User: A tyrosine on one helix of this bacterial transcriptional repressor lies amid the site covered by a 68-residue minibinder. How does the binder meet it?

Target sequence: MTPQRAEILAELQAAHDHPTAAELYERLRPRLPRLSLGTVYRNLDVLAAEGLAAKLAGHGSEARYDGMPAPHDHARCRCCGAVADVPVQRAGDVPAQGAAATPVLPPGFLLESRRLEYLGVCAGCRAAGHDMRPPASAGAA

Starting binder: GRFEIFVIDLAEPDRDLTPAEIRRLRREFKPLREAVAEHIRIAEREGMASSNVPLPDGRTLWLGVRRQ

Folding the sequences together gives this model.
Amino acid sequence: MTPQRAEILAELQAAHDHPTAAELYERLRPRLPRLSLGTVYRNLDVLAAEGLAAKLAGHGSEARYDGMPAPHDHARCRCCGAVADVPVQRAGDVPAQGAAATPVLPPGFLLESRRLEYLGVCAGCRAAGHDMRPPASAGAA
Amino acid sequence: GRFEIFVIDLAEPDRDLTPAEIRRLRREFKPLREAVAEHIRIAEREGMASSNVPLPDGRTLWLGVRRQ
């Protein structure tokens, strides 16, 4: 872990909006003025290979990065594609939003982690009336 | 499409090579030219491609190619 890579990771960990490499670079420039975009990409490659960050596929747009490898869930807007963290607040206090907190597991299975993705409509898209549209691929398949 | 090319010499990992340095290395080293062409094909589909590229003179470069 180099000092520059540590700064990149710290900024990514503080980001709650899963930035692209370019967005992360723009946020880091004020305090790391010699930082280059190529260096941000290279360090994200290293962080992802080390398991300290997760690369979220963009599927035709730029990939986004998650700097919180600790267990947490995601919420995805079906209208705009934005992805937000849903933190696991505390053991025993986490509300099971439409699902059981713990599934029925085989006897002797040690549960080490789980991950959920909630699908819905973000506040911005709701304010714009987009939640009144049918889901993408409705009636298709 | 338009592509942005990043090259970092791993002996100086905190500095991107300039466009002039990249052009010079591409003229000199076929493995770099081949890697750039392959990464462009990948970046066209996926938006970005990167790898380490060893050169015959013993250097290893990190190469990144981004679709703009």
């Amino acid at each position: 872990m180099t000092p520059q890579r540590a700064e990149i990771l710290a900024e990514l960990q503080a980001a709650h909006d899963h930035p692209t490499a370019a967005e992360l670079y723009e946020r880091l420039r004020p305090r790391l003025p010699r930082l280059s975009l190529g260096t941000v990409y290279r360090n994200l490659d290293v962080l992802a290979a080390e398991g300290l960050a997760a690369k979220l596929a963009g599927h035709g747009s730029e990939a986004r990065y998650d700097g919180m490898p600790a267990p947490h869930d995601h919420a995805r807007c079906r209208c705009c594609g934005a992805v937000a963290d849903v933190p696991v607040q505390r053991a025993g206090d986490v509300p099971a939003q439409g699902a059981a907190a713990t599934p029925v597991l085989p006897p002797g299975f040690l549960l080490e982690s789980r991950r959920l993705e909630y699908l819905g409509v973000c506040a911005g898209c709701r304010a714009a009336g987009h939640d009144m549209r049918p889901p993408a691929s409705a009636g298709a398949a | 499409g338009r592509f942005e090319i990043f090259v970092i010499d791993l002996a100086e990992p905190d500095r991107d090579l300039t466009p002039a340095e990249i052009r010079r290395l591409r003229r000199e080293f076929k493995p770099l030219r081949e890697a750039v062409a392959e990464h462009i094909r990948i970046a066209e589909r996926e938006g970005m491609a990167s790898s380490n590229v060893p050169l015959p003179d013993g250097r290893t470069l990190w190469l990144g190619v981004r679709r703009q």

Expert: Binder F6, M48, W62 and R66 surround that tyrosine, target Y41. Nearby, binder I8 lies against target T39 and R42, and binder D16 hydrogen-bonds to target S36 and T39. All structures and binding outcomes here are computed estimates, and none has been measured.

User: What does I8->T/D16->K do to the starting binder?

Expert: This mutant is predicted to be damaging, with no reliable bound arrangement. Aspartate suits the backbone NH groups of target G38 and T39, whereas lysine cannot accept their hydrogen bonds. Threonine also offers less nonpolar surface than isoleucine, so either mutation could be responsible.

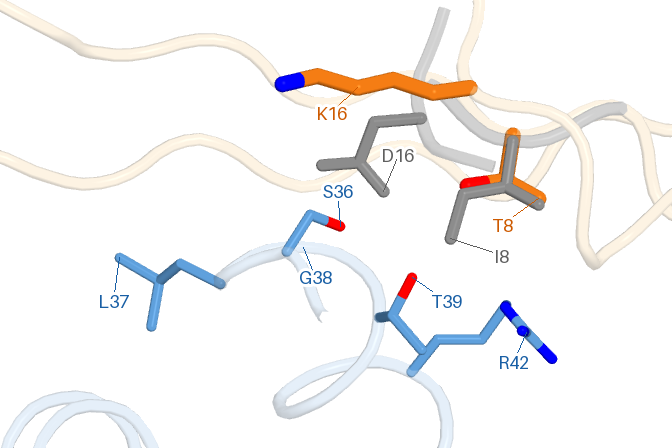
I8->T/D16->K near target S36, L37, G38, T39 and R42, with old side chains gray, new ones orange and target residues blue. Throughout, dashed lines are the polar contacts of just the one model drawn; a bond that most other predictions lack is treated as absent in the text.

User: And L17->S?

Expert: It is expected to enhance affinity and becomes the running best. Neither residue at this loop position keeps a target contact, so any benefit is presumably indirect, perhaps through neighboring binder D16.

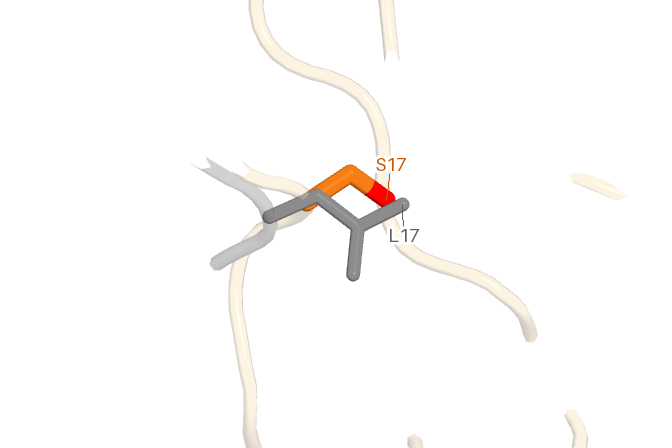
L17->S, with no target residue close enough to draw.

User: What about F6->I, in the first strand?

Expert: A weaker binder is expected. Phenylalanine covers target L37, G38 and Y41, while isoleucine misses G38. Binder I8 and D16 pick up contacts there, but a flat ring probably fits better over the exposed glycine backbone.

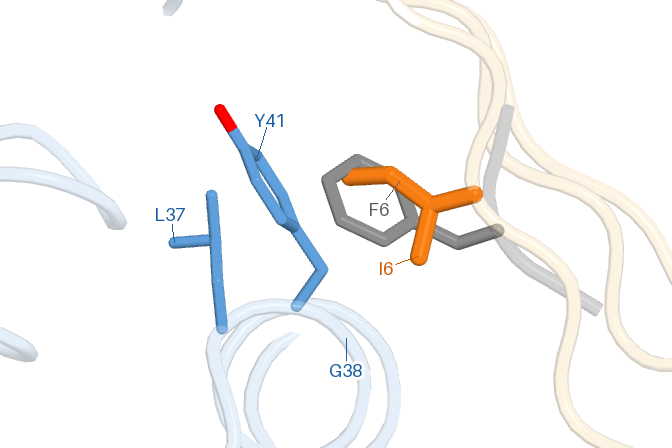
F6->I beside target L37, G38 and Y41.

User: How does G47->R fare?

Expert: It is predicted to be tolerated, leaving the running best in place. Glycine only grazes target E62, whereas arginine lies along G60, S61 and E62. Binder R66 loses its contact with target L37, which may offset the gain.

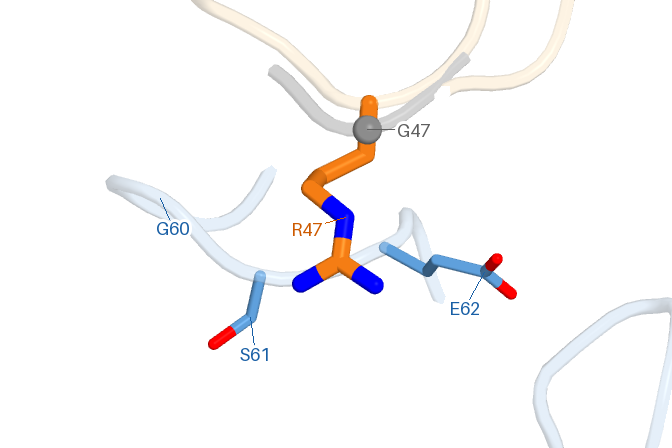
G47->R beside target G60, S61 and E62.

User: Next door, what about E46->D?

Expert: No change in affinity is expected, and it is not kept. This helix residue only skims target S61 and E62, and the shorter acid still brushes S61.

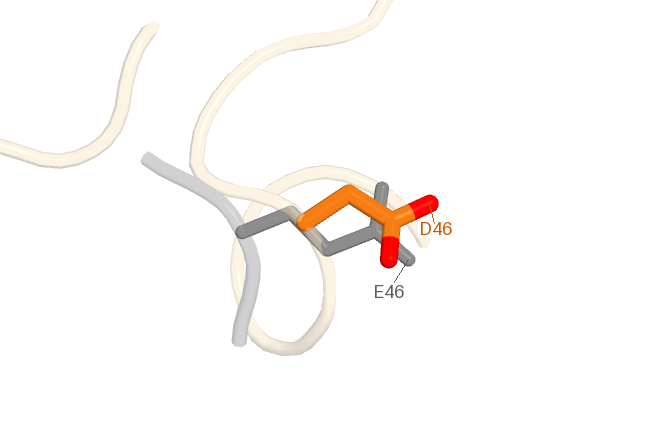
E46->D, with no target residue near enough to show.

User: What happens with W62->S?

Expert: The mutation is predicted to be severely damaging. Tryptophan in the third strand spans target G38, Y41 and R42 and hydrogen-bonds to D45. Serine is probably too small to fill that space, and no dependable complex emerges.

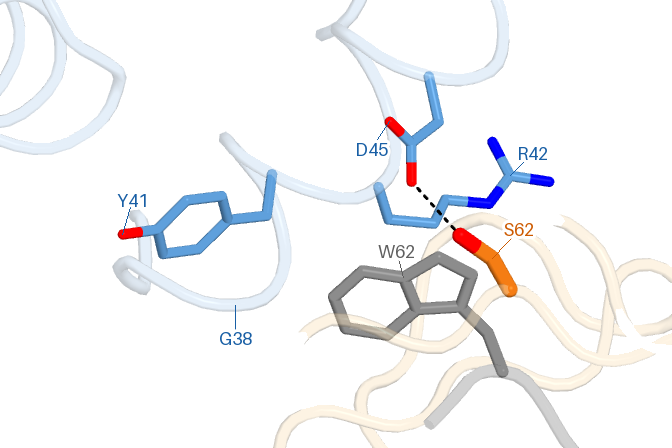
W62->S facing target G38, Y41, R42 and D45.

User: And I8->V?

Expert: Valine is predicted to be tolerated but is not carried forward. It rests against target R42 just as isoleucine does, so the extra carbon seems dispensable.

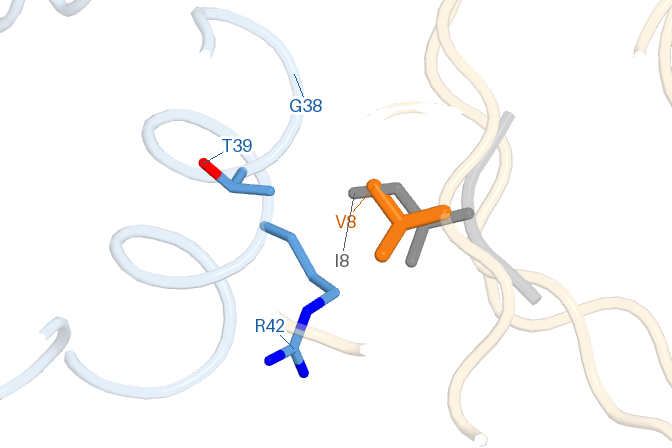
I8->V near target G38, T39 and R42.

User: What about I8->F/E46->Q?

Expert: Affinity is expected to stay level, so the running best stands. Phenylalanine extends from target R42 to G38 and T39, Q46 makes a backbone hydrogen bond with target E62, and binder D14 pairs with R42. Binder W62 shifts its packing from G38 to D45, so the interface may be rearranged more than improved.

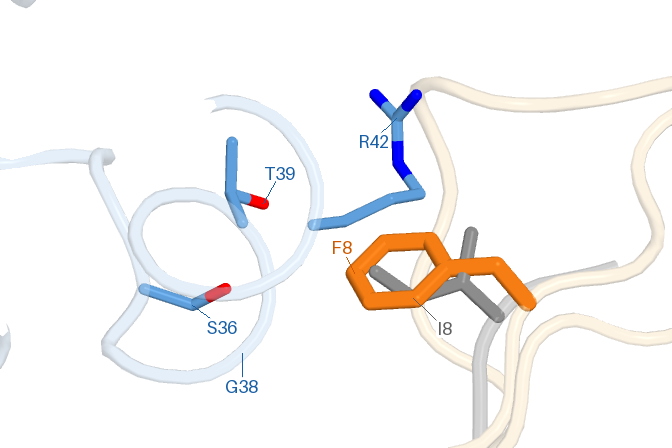
I8->F beside target S36, G38, T39 and R42.

User: How does I8->V/P13->H compare?

Expert: This pair is expected to reduce affinity. Valine still meets target R42, and histidine keeps proline's backbone hydrogen bond to it while also reaching target T2. Since valine alone is tolerated, histidine is the likelier cause, perhaps by loosening the loop.

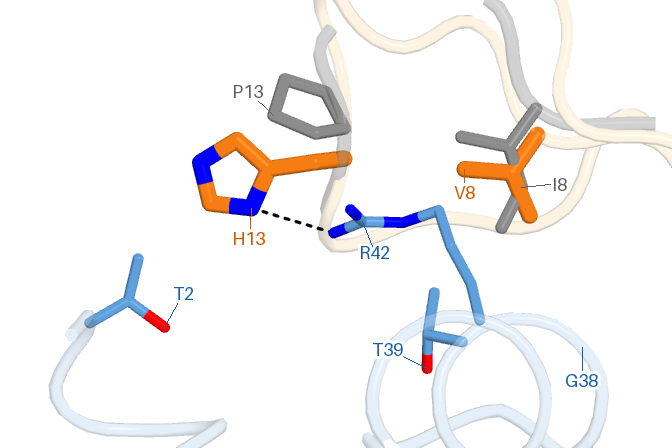
I8->V/P13->H near target T2, G38, T39 and R42.

User: And L10->P/E38->R?

Expert: The mutant is predicted to be advantageous, and both mutations join S17 in the running best. Proline gives up leucine's contact with target R42, binder P13 loses its hydrogen bond there, and binder I8 gains target G38. Binder position 38 has no lasting contact either way. Loop stiffening or altered charge might help, but neither mutation can take the credit alone.

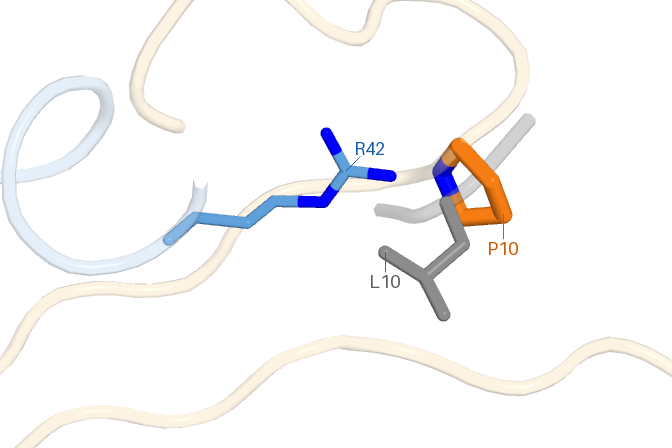
L10->P near target R42.

User: What does G47->A do?

Expert: A stronger binder is expected, and it becomes the running best. Where glycine hardly reaches target E62, alanine nestles against S61 and E62. A methyl group may supply contact and steady the loop without the bulk and flexibility of arginine.

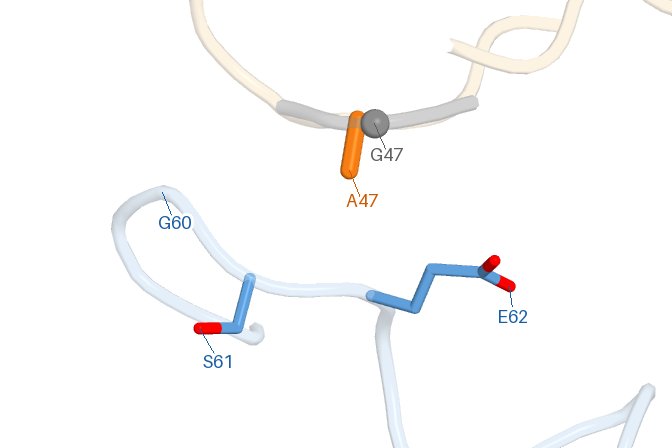
G47->A beside target G60, S61 and E62.

User: What about S17->P?

Expert: Proline is predicted to be damaging. Like serine, it has no steady target contact, but adjacent binder D16 loses its hydrogen bonds to the backbone of target G38 and T39, gaining only one to the T39 side chain. The constrained loop probably misplaces the aspartate.

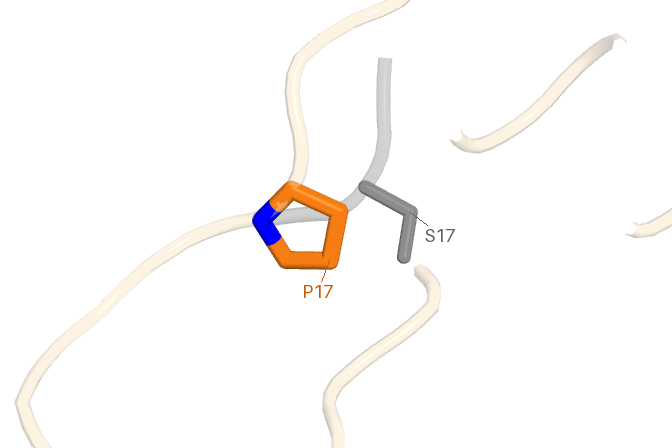
S17->P, with no target residue within drawing range.

User: And A47->G/G64->M?

Expert: This is expected to be a much weaker binder. Glycine forfeits alanine's contacts with target S61 and E62, while methionine in the third strand newly meets Y41. Losing alanine presumably explains part of the drop, and methionine may crowd an already surrounded tyrosine.

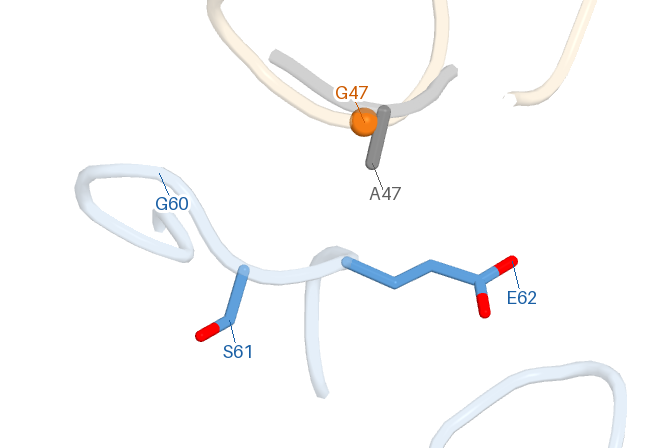
A47->G near target G60, S61 and E62.

User: How does W62->R fare?

Expert: It is predicted to reduce affinity sharply, leaving no credible bound model. Arginine could in principle pair with target D45, but it lacks the broad ring that covers G38 and Y41, and it brings positive charge close to R42.

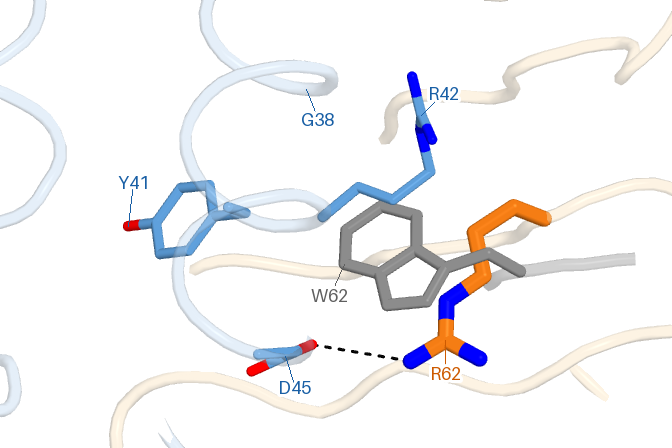
W62->R facing target G38, Y41, R42 and D45.

User: And E46->N?

Expert: Asparagine is predicted to be tolerated, though it is not adopted. Glutamate skims the target loop from H59 to E62, and asparagine does nearly the same, suggesting the charge matters little.

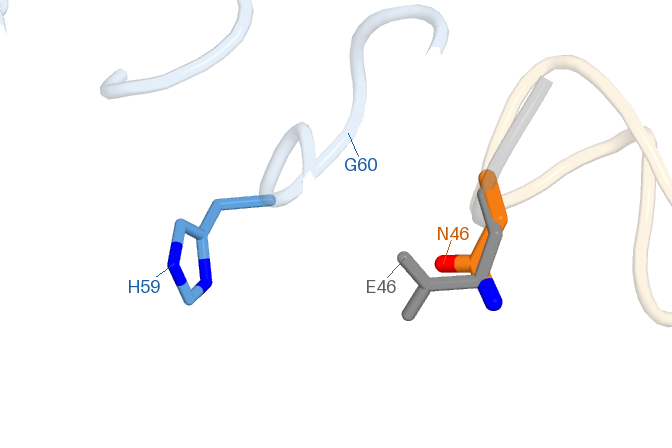
E46->N near target H59 and G60.

User: What about P10->L/A47->G?

Expert: Reduced affinity is expected. Leucine, like proline, only brushes target R42, while glycine gives up the snug fit against S61 and E62. Binder D16 also loses its hydrogen bond to the T39 backbone. Undoing the favorable alanine could be enough to explain this.

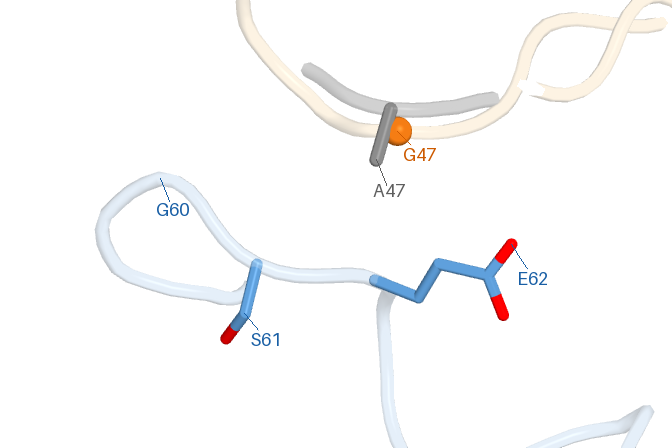
A47->G next to target G60, S61 and E62.

User: What does P10->E do?

Expert: Its predicted effect is neutral, so proline stays. Glutamate forms no salt bridge with target R42, merely grazing it as proline does. Binder D16 loses its bonds to the target backbone, so the contacts do not explain the even result.

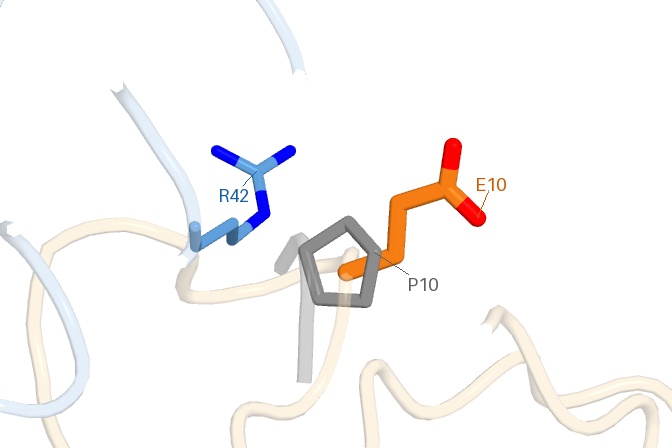
P10->E near target R42.

User: And E46->F?

Expert: This mutation is predicted to be highly damaging. Glutamate's faint contacts along the target loop shrink to a light touch on S61, too small a change to account for the drop. A large nonpolar ring may be unsuited to this polar edge.

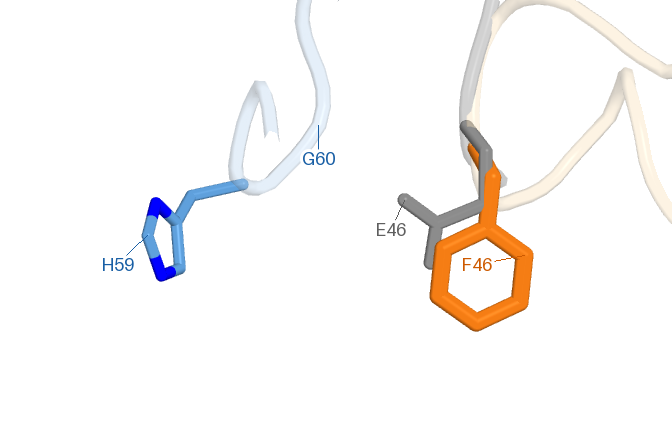
E46->F near target H59 and G60.

User: What about W62->F?

Expert: The mutant is expected to be a weaker binder. Phenylalanine retains target Y41 and R42 but loses G38 and the hydrogen bond to D45. An aromatic ring seems to preserve the docking that serine and arginine cannot, while tryptophan adds reach and an NH donor.

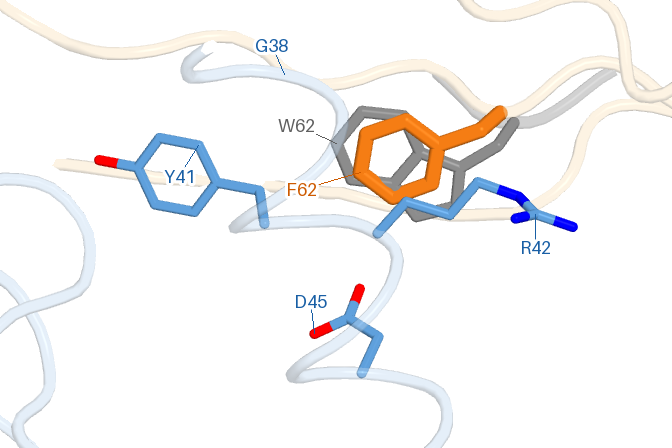
W62->F facing target G38, Y41, R42 and D45.

User: Which design is best overall, and what does this target want?

Expert: The best carries L10->P/L17->S/E38->R/G47->A. It is expected to be a much stronger binder than the start, with a confidently modelled interface.

Final binder: GRFEIFVIDPAEPDRDSTPAEIRRLRREFKPLREAVARHIRIAEREAMASSNVPLPDGRTLWLGVRRQ

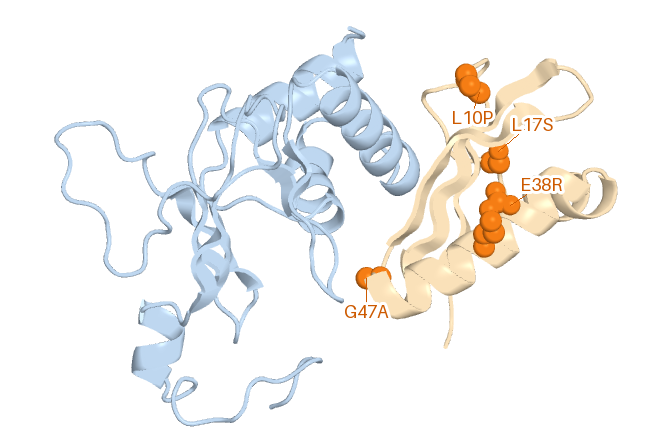
The final complex, with the target pale blue, the binder pale orange and side chains that differ from the start as orange spheres.

The predictions favor aromatic cover over target G38 and Y41, with phenylalanine at binder position 6 and above all tryptophan at 62, which also bonds to target D45. They support keeping binder D16 at the start of that target helix, with serine beside it at 17. Alanine is preferred at 47, against target S61 and E62, while position 8 accepts nonpolar side chains of several sizes and 46 accepts polar ones. Binder M48, S50, R66 and R67 complete the interface, contacting target Y41, D45, E62 and G60, though their roles are untested.

The predictions disfavor replacing either aromatic, putting proline at 17 or phenylalanine at 46, and returning 47 to glycine. Histidine at 13, lysine at 16 and methionine at 64 are also suspect, though each appears only alongside another mutation.